# Swapping side chains in a nanobody against a Halomonas regulator

The target is a helix-turn-helix transcriptional regulator from Halomonas.

Target sequence: MSPRLLTEKQAAEYTGYRPTTFRQSRWTGQLGGHPAPKSIKIGRAVRYDRAELDAWIERITKLGASK

Starting nanobody, numbered sequentially rather than by an antibody scheme: QVQLVESGGGLVQAGGSLRLSCAASGRTDSIETTGWFRQAQGKEREFVATIEWSDGITYYTNSVKGRFTISRDDATNTVYLQMNSLKPEDTAIYYCAALFYDDDDDDEPSPEFEYWGQGTQVTVSS

Structure prediction before any mutation:
Amino acid sequence: MSPRLLTEKQAAEYTGYRPTTFRQSRWTGQLGGHPAPKSIKIGRAVRYDRAELDAWIERITKLGASK
Amino acid sequence: QVQLVESGGGLVQAGGSLRLSCAASGRTDSIETTGWFRQAQGKEREFVATIEWSDGITYYTNSVKGRFTISRDDATNTVYLQMNSLKPEDTAIYYCAALFYDDDDDDEPSPEFEYWGQGTQVTVSS
């Protein structure tokens, strides 16, 4: 079963990016030329809600289709 | 546990160049990423450039692409920012910062840059 809150490594795999590429989006605000998906800070851990990642994927695929 | 010391700032004419240095000392074996951030008077600190220590991959904010180059000398643990074609808008205090792997969670880096230098002033006159 896939977790609801993904680690940075899991979120990168889920979206098809390297973990380090996904990580940089937290300070650049950009991922793949689009606004980065939101992250959640839990203590010293960074997590990504799978629903947020799904919404992000939908946004970028619609933009890519328009171009 | 890590100390970052910036140098190379100063006053330069528009169109000129400067090279900033950031020397890292202490427990440098756990650094994941080093980068440069800047803060202009009356503005929030902003990302400029970062370099990943494991693979050398670099990222730049859009306003400096093609003009600034970040690099690392592995032998001296020093990160450089070569700034060419400088503009008055580049005037700011430039900070070196490091993102660390958490010793308690070997595979998960810190959520934010934890180590910062004192800053070095870059002033570009028109």

Every structure here is predicted, and every verdict on binding is computed from those structures, not measured.

## Step 1: D106E

Problem: Does lengthening an acidic side chain in the binder's CDR3 loop matter?

Solution: D106E leaves predicted affinity about level, so the starting design remains the running best. Neither version settles convincingly on the target, leaving no contacts to compare.

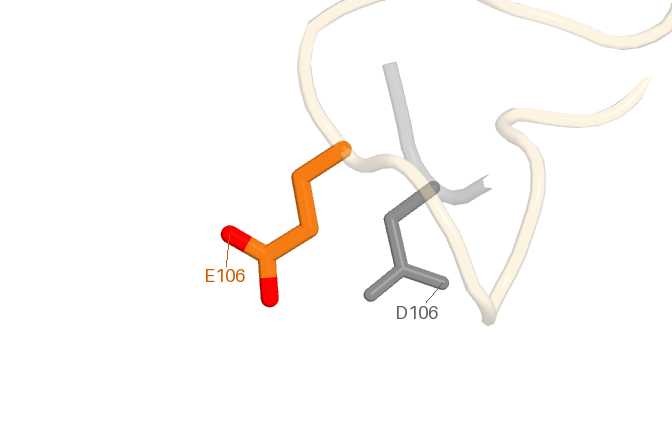
D106E, with the old side chain gray and the new one orange; target residues, blue in these close-ups, are too distant to appear. Here and below, any dashes link polar atoms that lie close in one sampled model; the text counts only contacts that most of the models share.

## Step 2: P111A

Problem: What happens when a CDR3 proline becomes alanine?

Solution: Predicted affinity rises, and P111A enters the running best. The binder now has a credible placement, with Ala111 resting against target Lys41 and Val46. Its backbone hydrogen-bonds to target Arg26 and to the backbone of target Arg44. Alanine has the amide hydrogen and flexibility that proline lacks, which may let the loop fit this surface.

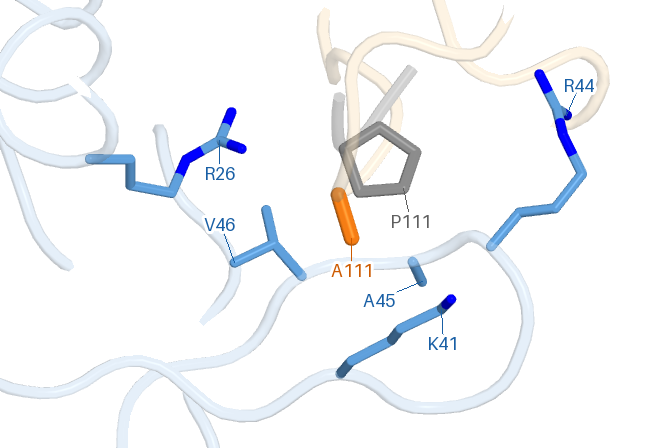
P111A beside target Arg26, Lys41, Arg44 and Val46.

## Step 3: E32N and T50L

Problem: How does asparagine in CDR1 fare alongside leucine in CDR2?

Solution: The pair is predicted to bind more weakly and is dropped. Asn32 loses Glu32's salt bridge to target Arg23. Leu50 still meets target Trp27 but lacks the hydroxyl for Thr50's hydrogen bond to it. Elsewhere, binder Thr33 and Glu108 lose contacts, while Tyr101 gains a backbone hydrogen bond to target Arg44. Neither swap can be blamed alone.

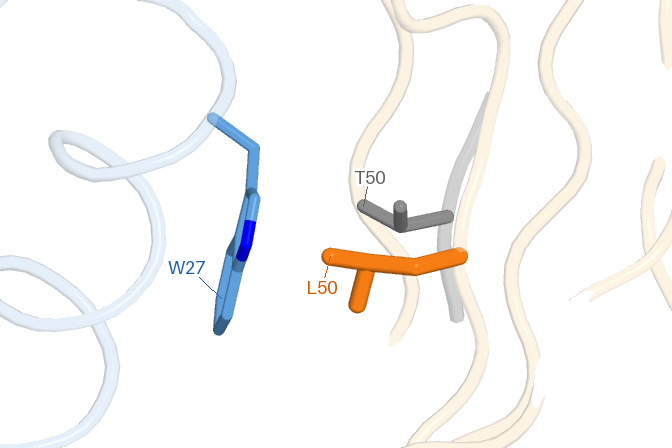
T50L next to target Trp27.

## Step 4: F113L

Problem: Can leucine stand in for a CDR3 phenylalanine?

Solution: Predicted affinity falls sharply with F113L, so phenylalanine stays. Phe113 lies against target Trp27, whereas the variant cannot be placed reliably. The broad tryptophan ring probably suits a flat phenyl partner better than a branched one.

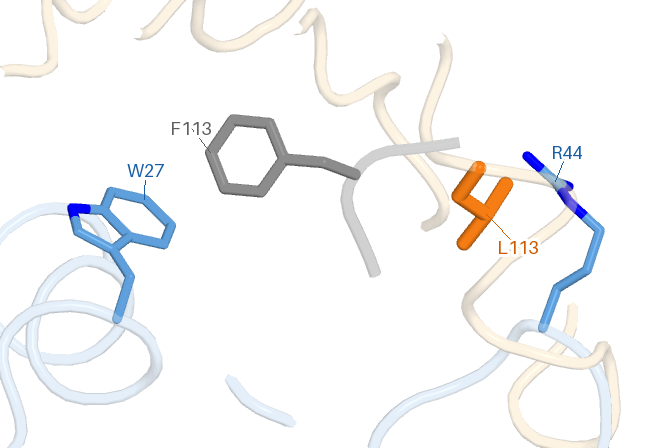
F113L overlaid on the earlier pose, with target Trp27 and Arg44.

## Step 5: E112A

Problem: What follows from trimming the neighbouring CDR3 glutamate to alanine?

Solution: E112A is a poorer predicted binder and is set aside. Glu112 lies along target Lys41 and forms a salt bridge with it. Alanine offers neither the reach nor the charge, which may be why the binder's placement becomes uncertain.

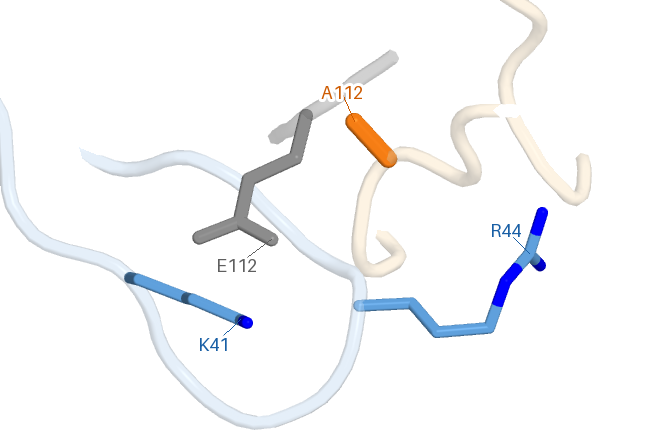
E112A overlaid on the earlier pose, with target Lys41 and Arg44.

## Step 6: E32L

Problem: What if the CDR1 glutamate becomes nonpolar leucine?

Solution: E32L is predicted to bind more tightly and joins the running best. Leu32 only grazes target Arg23, giving up Glu32's salt bridge, and binder Pro109 also loses touch with that arginine. These contacts do not explain the gain, though leucine may cost less to remove from water.

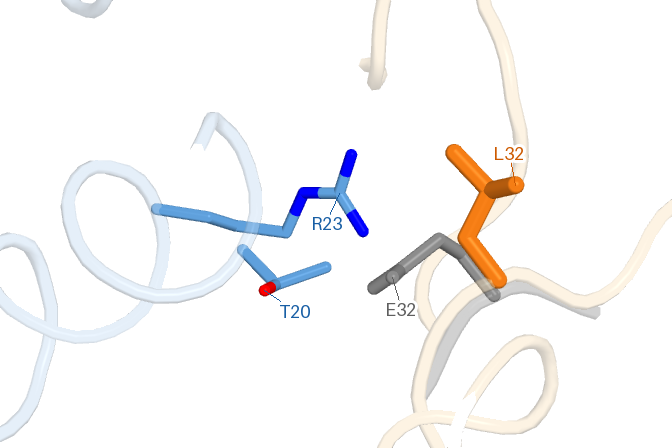
E32L near target Thr20 and Arg23.

## Step 7: S54Q and A111P

Problem: How does glutamine in CDR2 combine with proline back in CDR3?

Solution: This is a far poorer predicted binder, and neither swap is kept. Gln54 loses Ser54's faint contact with target Thr20. Pro111 keeps the hydrogen bond to target Arg26 but loses the backbone bond to Arg44 and the contact with Val46. Binder Glu108 trades hydrogen bonds to target Thr7 and Glu8 for a salt bridge to Arg47. Step 2 makes proline the likelier cause, though S54Q may contribute.

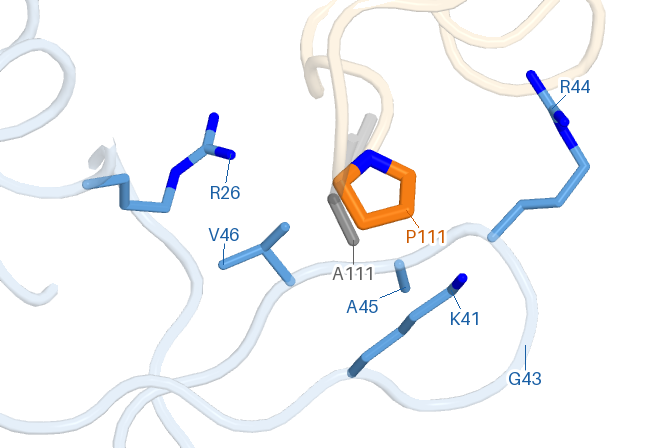
A111P among target Arg26, Lys41, Arg44 and Val46.

## Step 8: D55E and L99W

Problem: What do a longer acid in CDR2 and tryptophan in CDR3 do together?

Solution: They are expected to hurt badly and are discarded. Beforehand, Asp55 brushes target Arg18 and Thr20, while Leu99 nestles against target Arg23 and Trp27. Afterwards, no dependable complex emerges. Tryptophan may overcrowd the site, but its effect is not isolated.

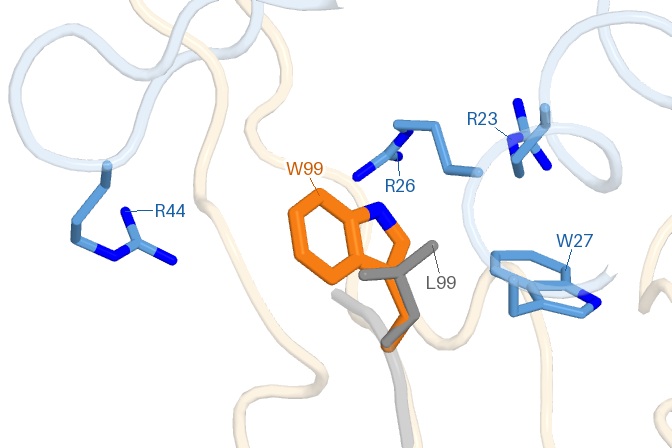
L99W overlaid on the earlier pose, with target Arg23, Arg26, Trp27 and Arg44.

## Step 9: S54A

Problem: Does this CDR2 serine's hydroxyl matter?

Solution: Predicted affinity holds steady with S54A, which is not adopted. Ser54's light touch on target Thr20 disappears and seems dispensable. Binder Asp107 gains a salt bridge to target Lys9, without net benefit.

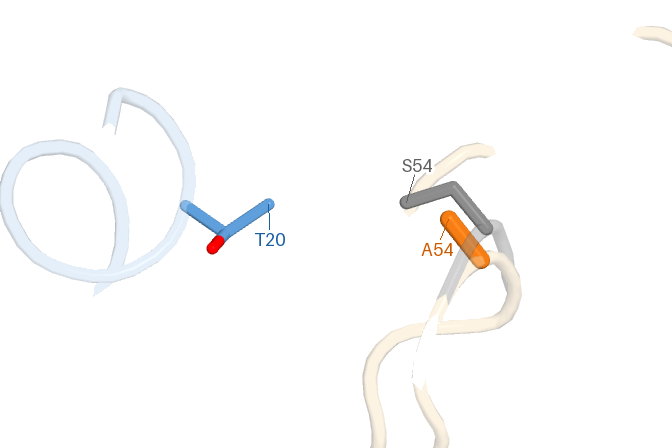
S54A near target Thr20.

## Step 10: D107Q

Problem: What if a CDR3 aspartate becomes neutral glutamine?

Solution: D107Q is predicted to bind about as well, and the running best stands. Both side chains merely skim target Lys9, suggesting that charge matters little here.

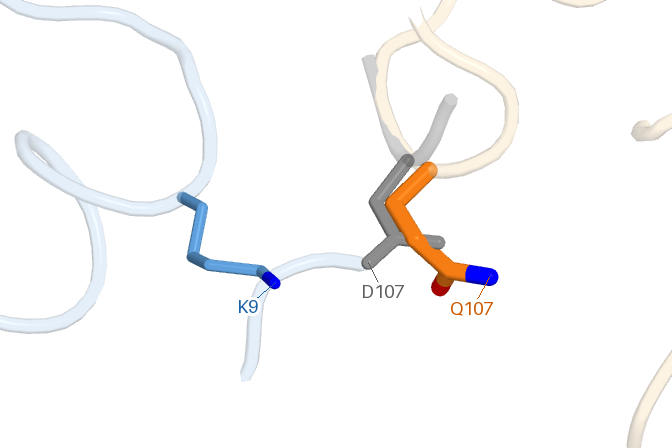
D107Q near target Lys9.

## Step 11: E114D

Problem: Does shortening this CDR3 acid change anything?

Solution: E114D is expected to make little difference, so Glu114 stays. Either acid forms a salt bridge with target Arg44, whose flexible side chain can presumably accommodate both lengths.

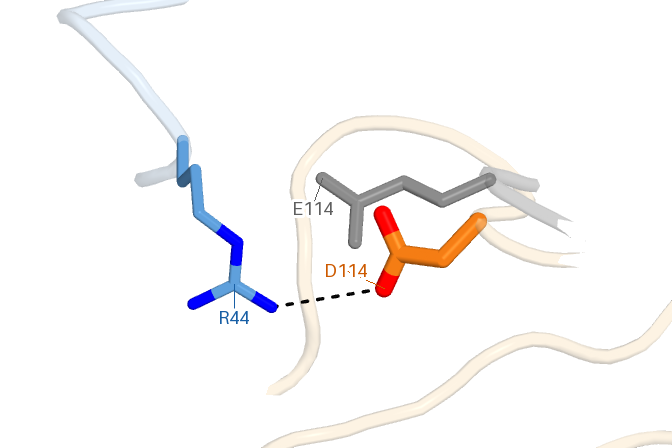
E114D beside target Arg44.

## Step 12: L32H

Problem: How does histidine compare with leucine in CDR1?

Solution: Predicted affinity falls with L32H, and leucine is retained. His32 meets target Arg23 more fully, and binder Ile57 and Tyr59 gain contacts around target Thr20. However, binder Thr33 leaves target Trp27, Thr50 loses its hydrogen bond to that ring, and Glu108 no longer rests on target Thr7. Those losses may outweigh the gains.

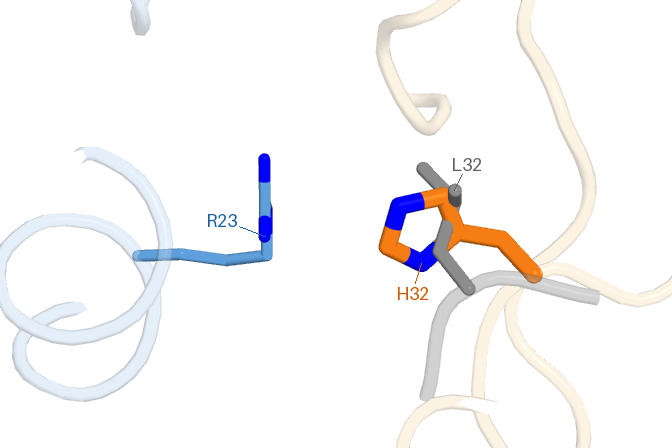
L32H beside target Arg23.

## Step 13: L32D

Problem: What about aspartate at the same CDR1 position?

Solution: L32D is predicted to bind more weakly and is dropped. Asp32 turns leucine's glancing contact with target Arg23 into a salt bridge, but binder Glu52 loses its own. Binder Pro109 also shifts from target Glu8 to Arg23. The new bridge seems to displace an existing one instead of adding to it.

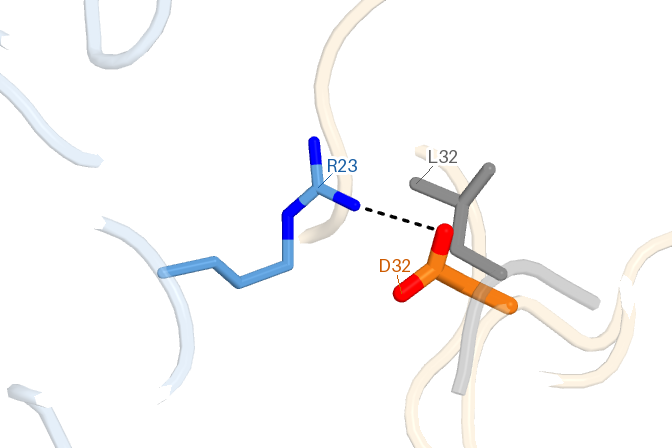
L32D beside target Arg23.

## Step 14: D107E

Problem: Does extra reach matter for this CDR3 acid?

Solution: D107E is a comparable predicted binder and is not carried forward. A marginal contact with target Lys9 gives way to an equally marginal one with target Arg23, again suggesting a tolerant position.

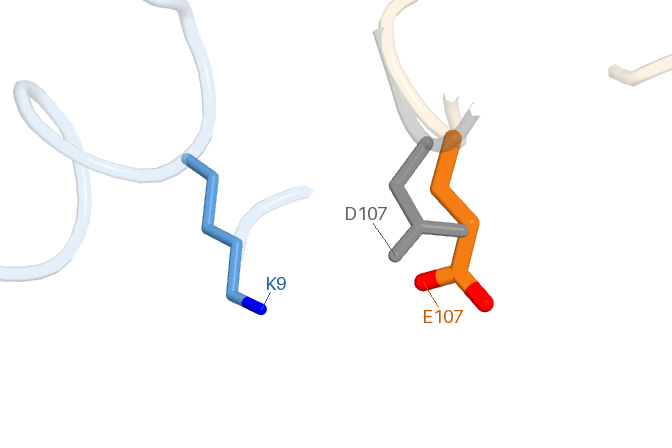
D107E near target Lys9.

## Step 15: Y101V and F113W

Problem: What happens when one CDR3 aromatic becomes valine and another grows?

Solution: Predicted affinity falls steeply, and both swaps are rejected. Tyr101 grazes target Arg44 and Phe113 sits against target Trp27, but the variant finds no trustworthy placement. With step 4, this hints that position 113 needs phenylalanine's particular shape, although Y101V could also be responsible.

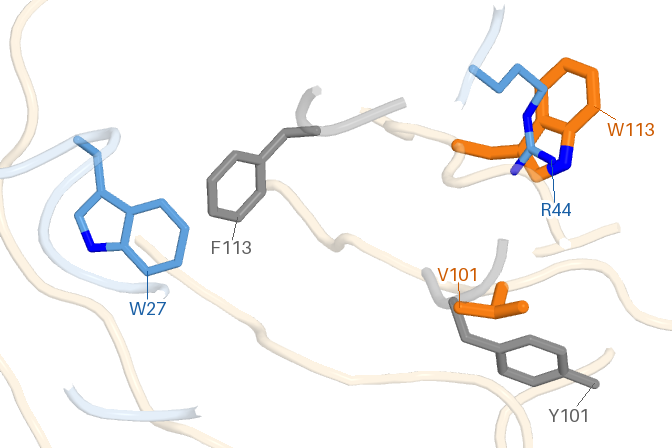
F113W and Y101V overlaid on the earlier pose, with target Trp27 and Arg44.

## Step 16: E52T

Problem: Can threonine replace the CDR2 glutamate?

Solution: E52T is expected to hurt, so Glu52 remains. Glutamate leans on target Thr20 and pairs with the positive charge of target Arg23. Short, neutral threonine does neither, and binder Pro109's renewed contact with that arginine apparently cannot compensate.

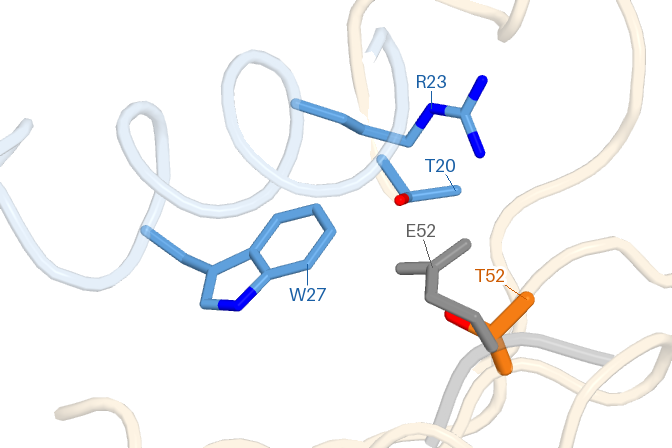
E52T with target Thr20, Arg23 and Trp27.

## Step 17: F100L and D103E

Problem: How do a smaller hydrophobic residue and a longer acid fare in CDR3?

Solution: The pair is predicted to bind more tightly and becomes the running best. Position 100 has no lasting target contact either way, and Glu103 loses Asp103's slight touch on target Arg44. Binder Asp105, however, gains a salt bridge to target Arg47. The loop may be rearranging, but neither swap can take sole credit.

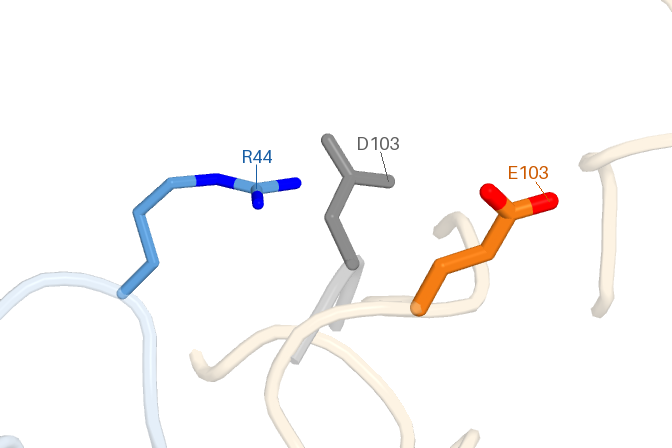
D103E near target Arg44.

## Step 18: T34V

Problem: What does exchanging a hydroxyl for a methyl group do in CDR1?

Solution: T34V leaves predicted affinity essentially unchanged and is not kept. The two residues are similar in size, and neither consistently reaches the target.

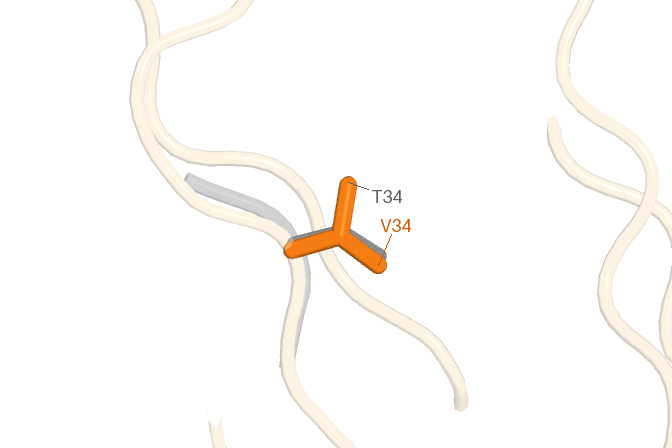
T34V, with no target residue close enough to draw.

## The overall best

The best design carries E32L, F100L, D103E and P111A. It is a far better predicted binder than the start, although its modelled interface is only moderately confident.

Final sequence: QVQLVESGGGLVQAGGSLRLSCAASGRTDSILTTGWFRQAQGKEREFVATIEWSDGITYYTNSVKGRFTISRDDATNTVYLQMNSLKPEDTAIYYCAALLYDEDDDDEPSAEFEYWGQGTQVTVSS

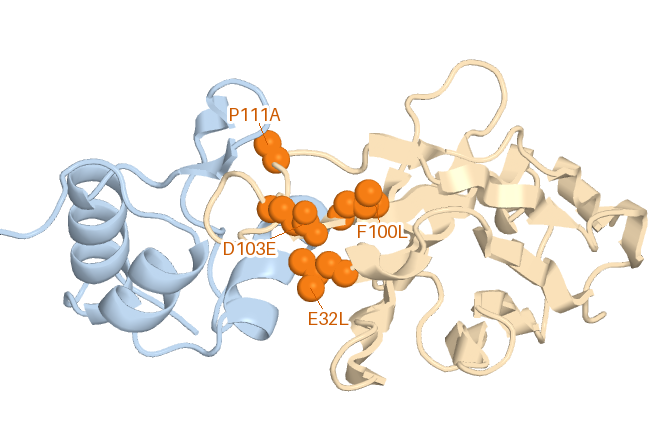
The final complex, with the target pale blue, the binder pale orange and side chains that differ from the start as orange spheres.

## What this target wants

The predictions favor a closely fitted, largely hydrophobic surround for target Trp27, supplied by binder Thr33, Phe47, Thr50, Leu99 and Phe113, with Thr50 adding a hydrogen bond. The clearest evidence is for phenylalanine at 113.

They also favor acids facing the target's positive charges. Binder Glu52 pairs with target Arg23, and binder Glu112 with target Lys41; removing either lowers predicted affinity. Binder Asp102 and Glu114 meet target Arg44, with either acid serving at 114, and binder Asp105 meets target Arg47. Yet an available salt bridge is not always worth taking: at binder position 32, leucine outperforms both acids and histidine.

At binder position 111, the predictions prefer alanine, whose backbone can pair with that of target Arg44. Nearby, binder Glu108 hydrogen-bonds along target Thr7 to Lys9. Binder positions 34 and 107 tolerate the swaps tried, and 54 accepts alanine.

The predictions argue against proline at 111, leucine at 113 and short neutral residues at 52 or 112. Leucine at 50 and tryptophan at 99 or 113 also look risky, though that evidence comes only from paired swaps.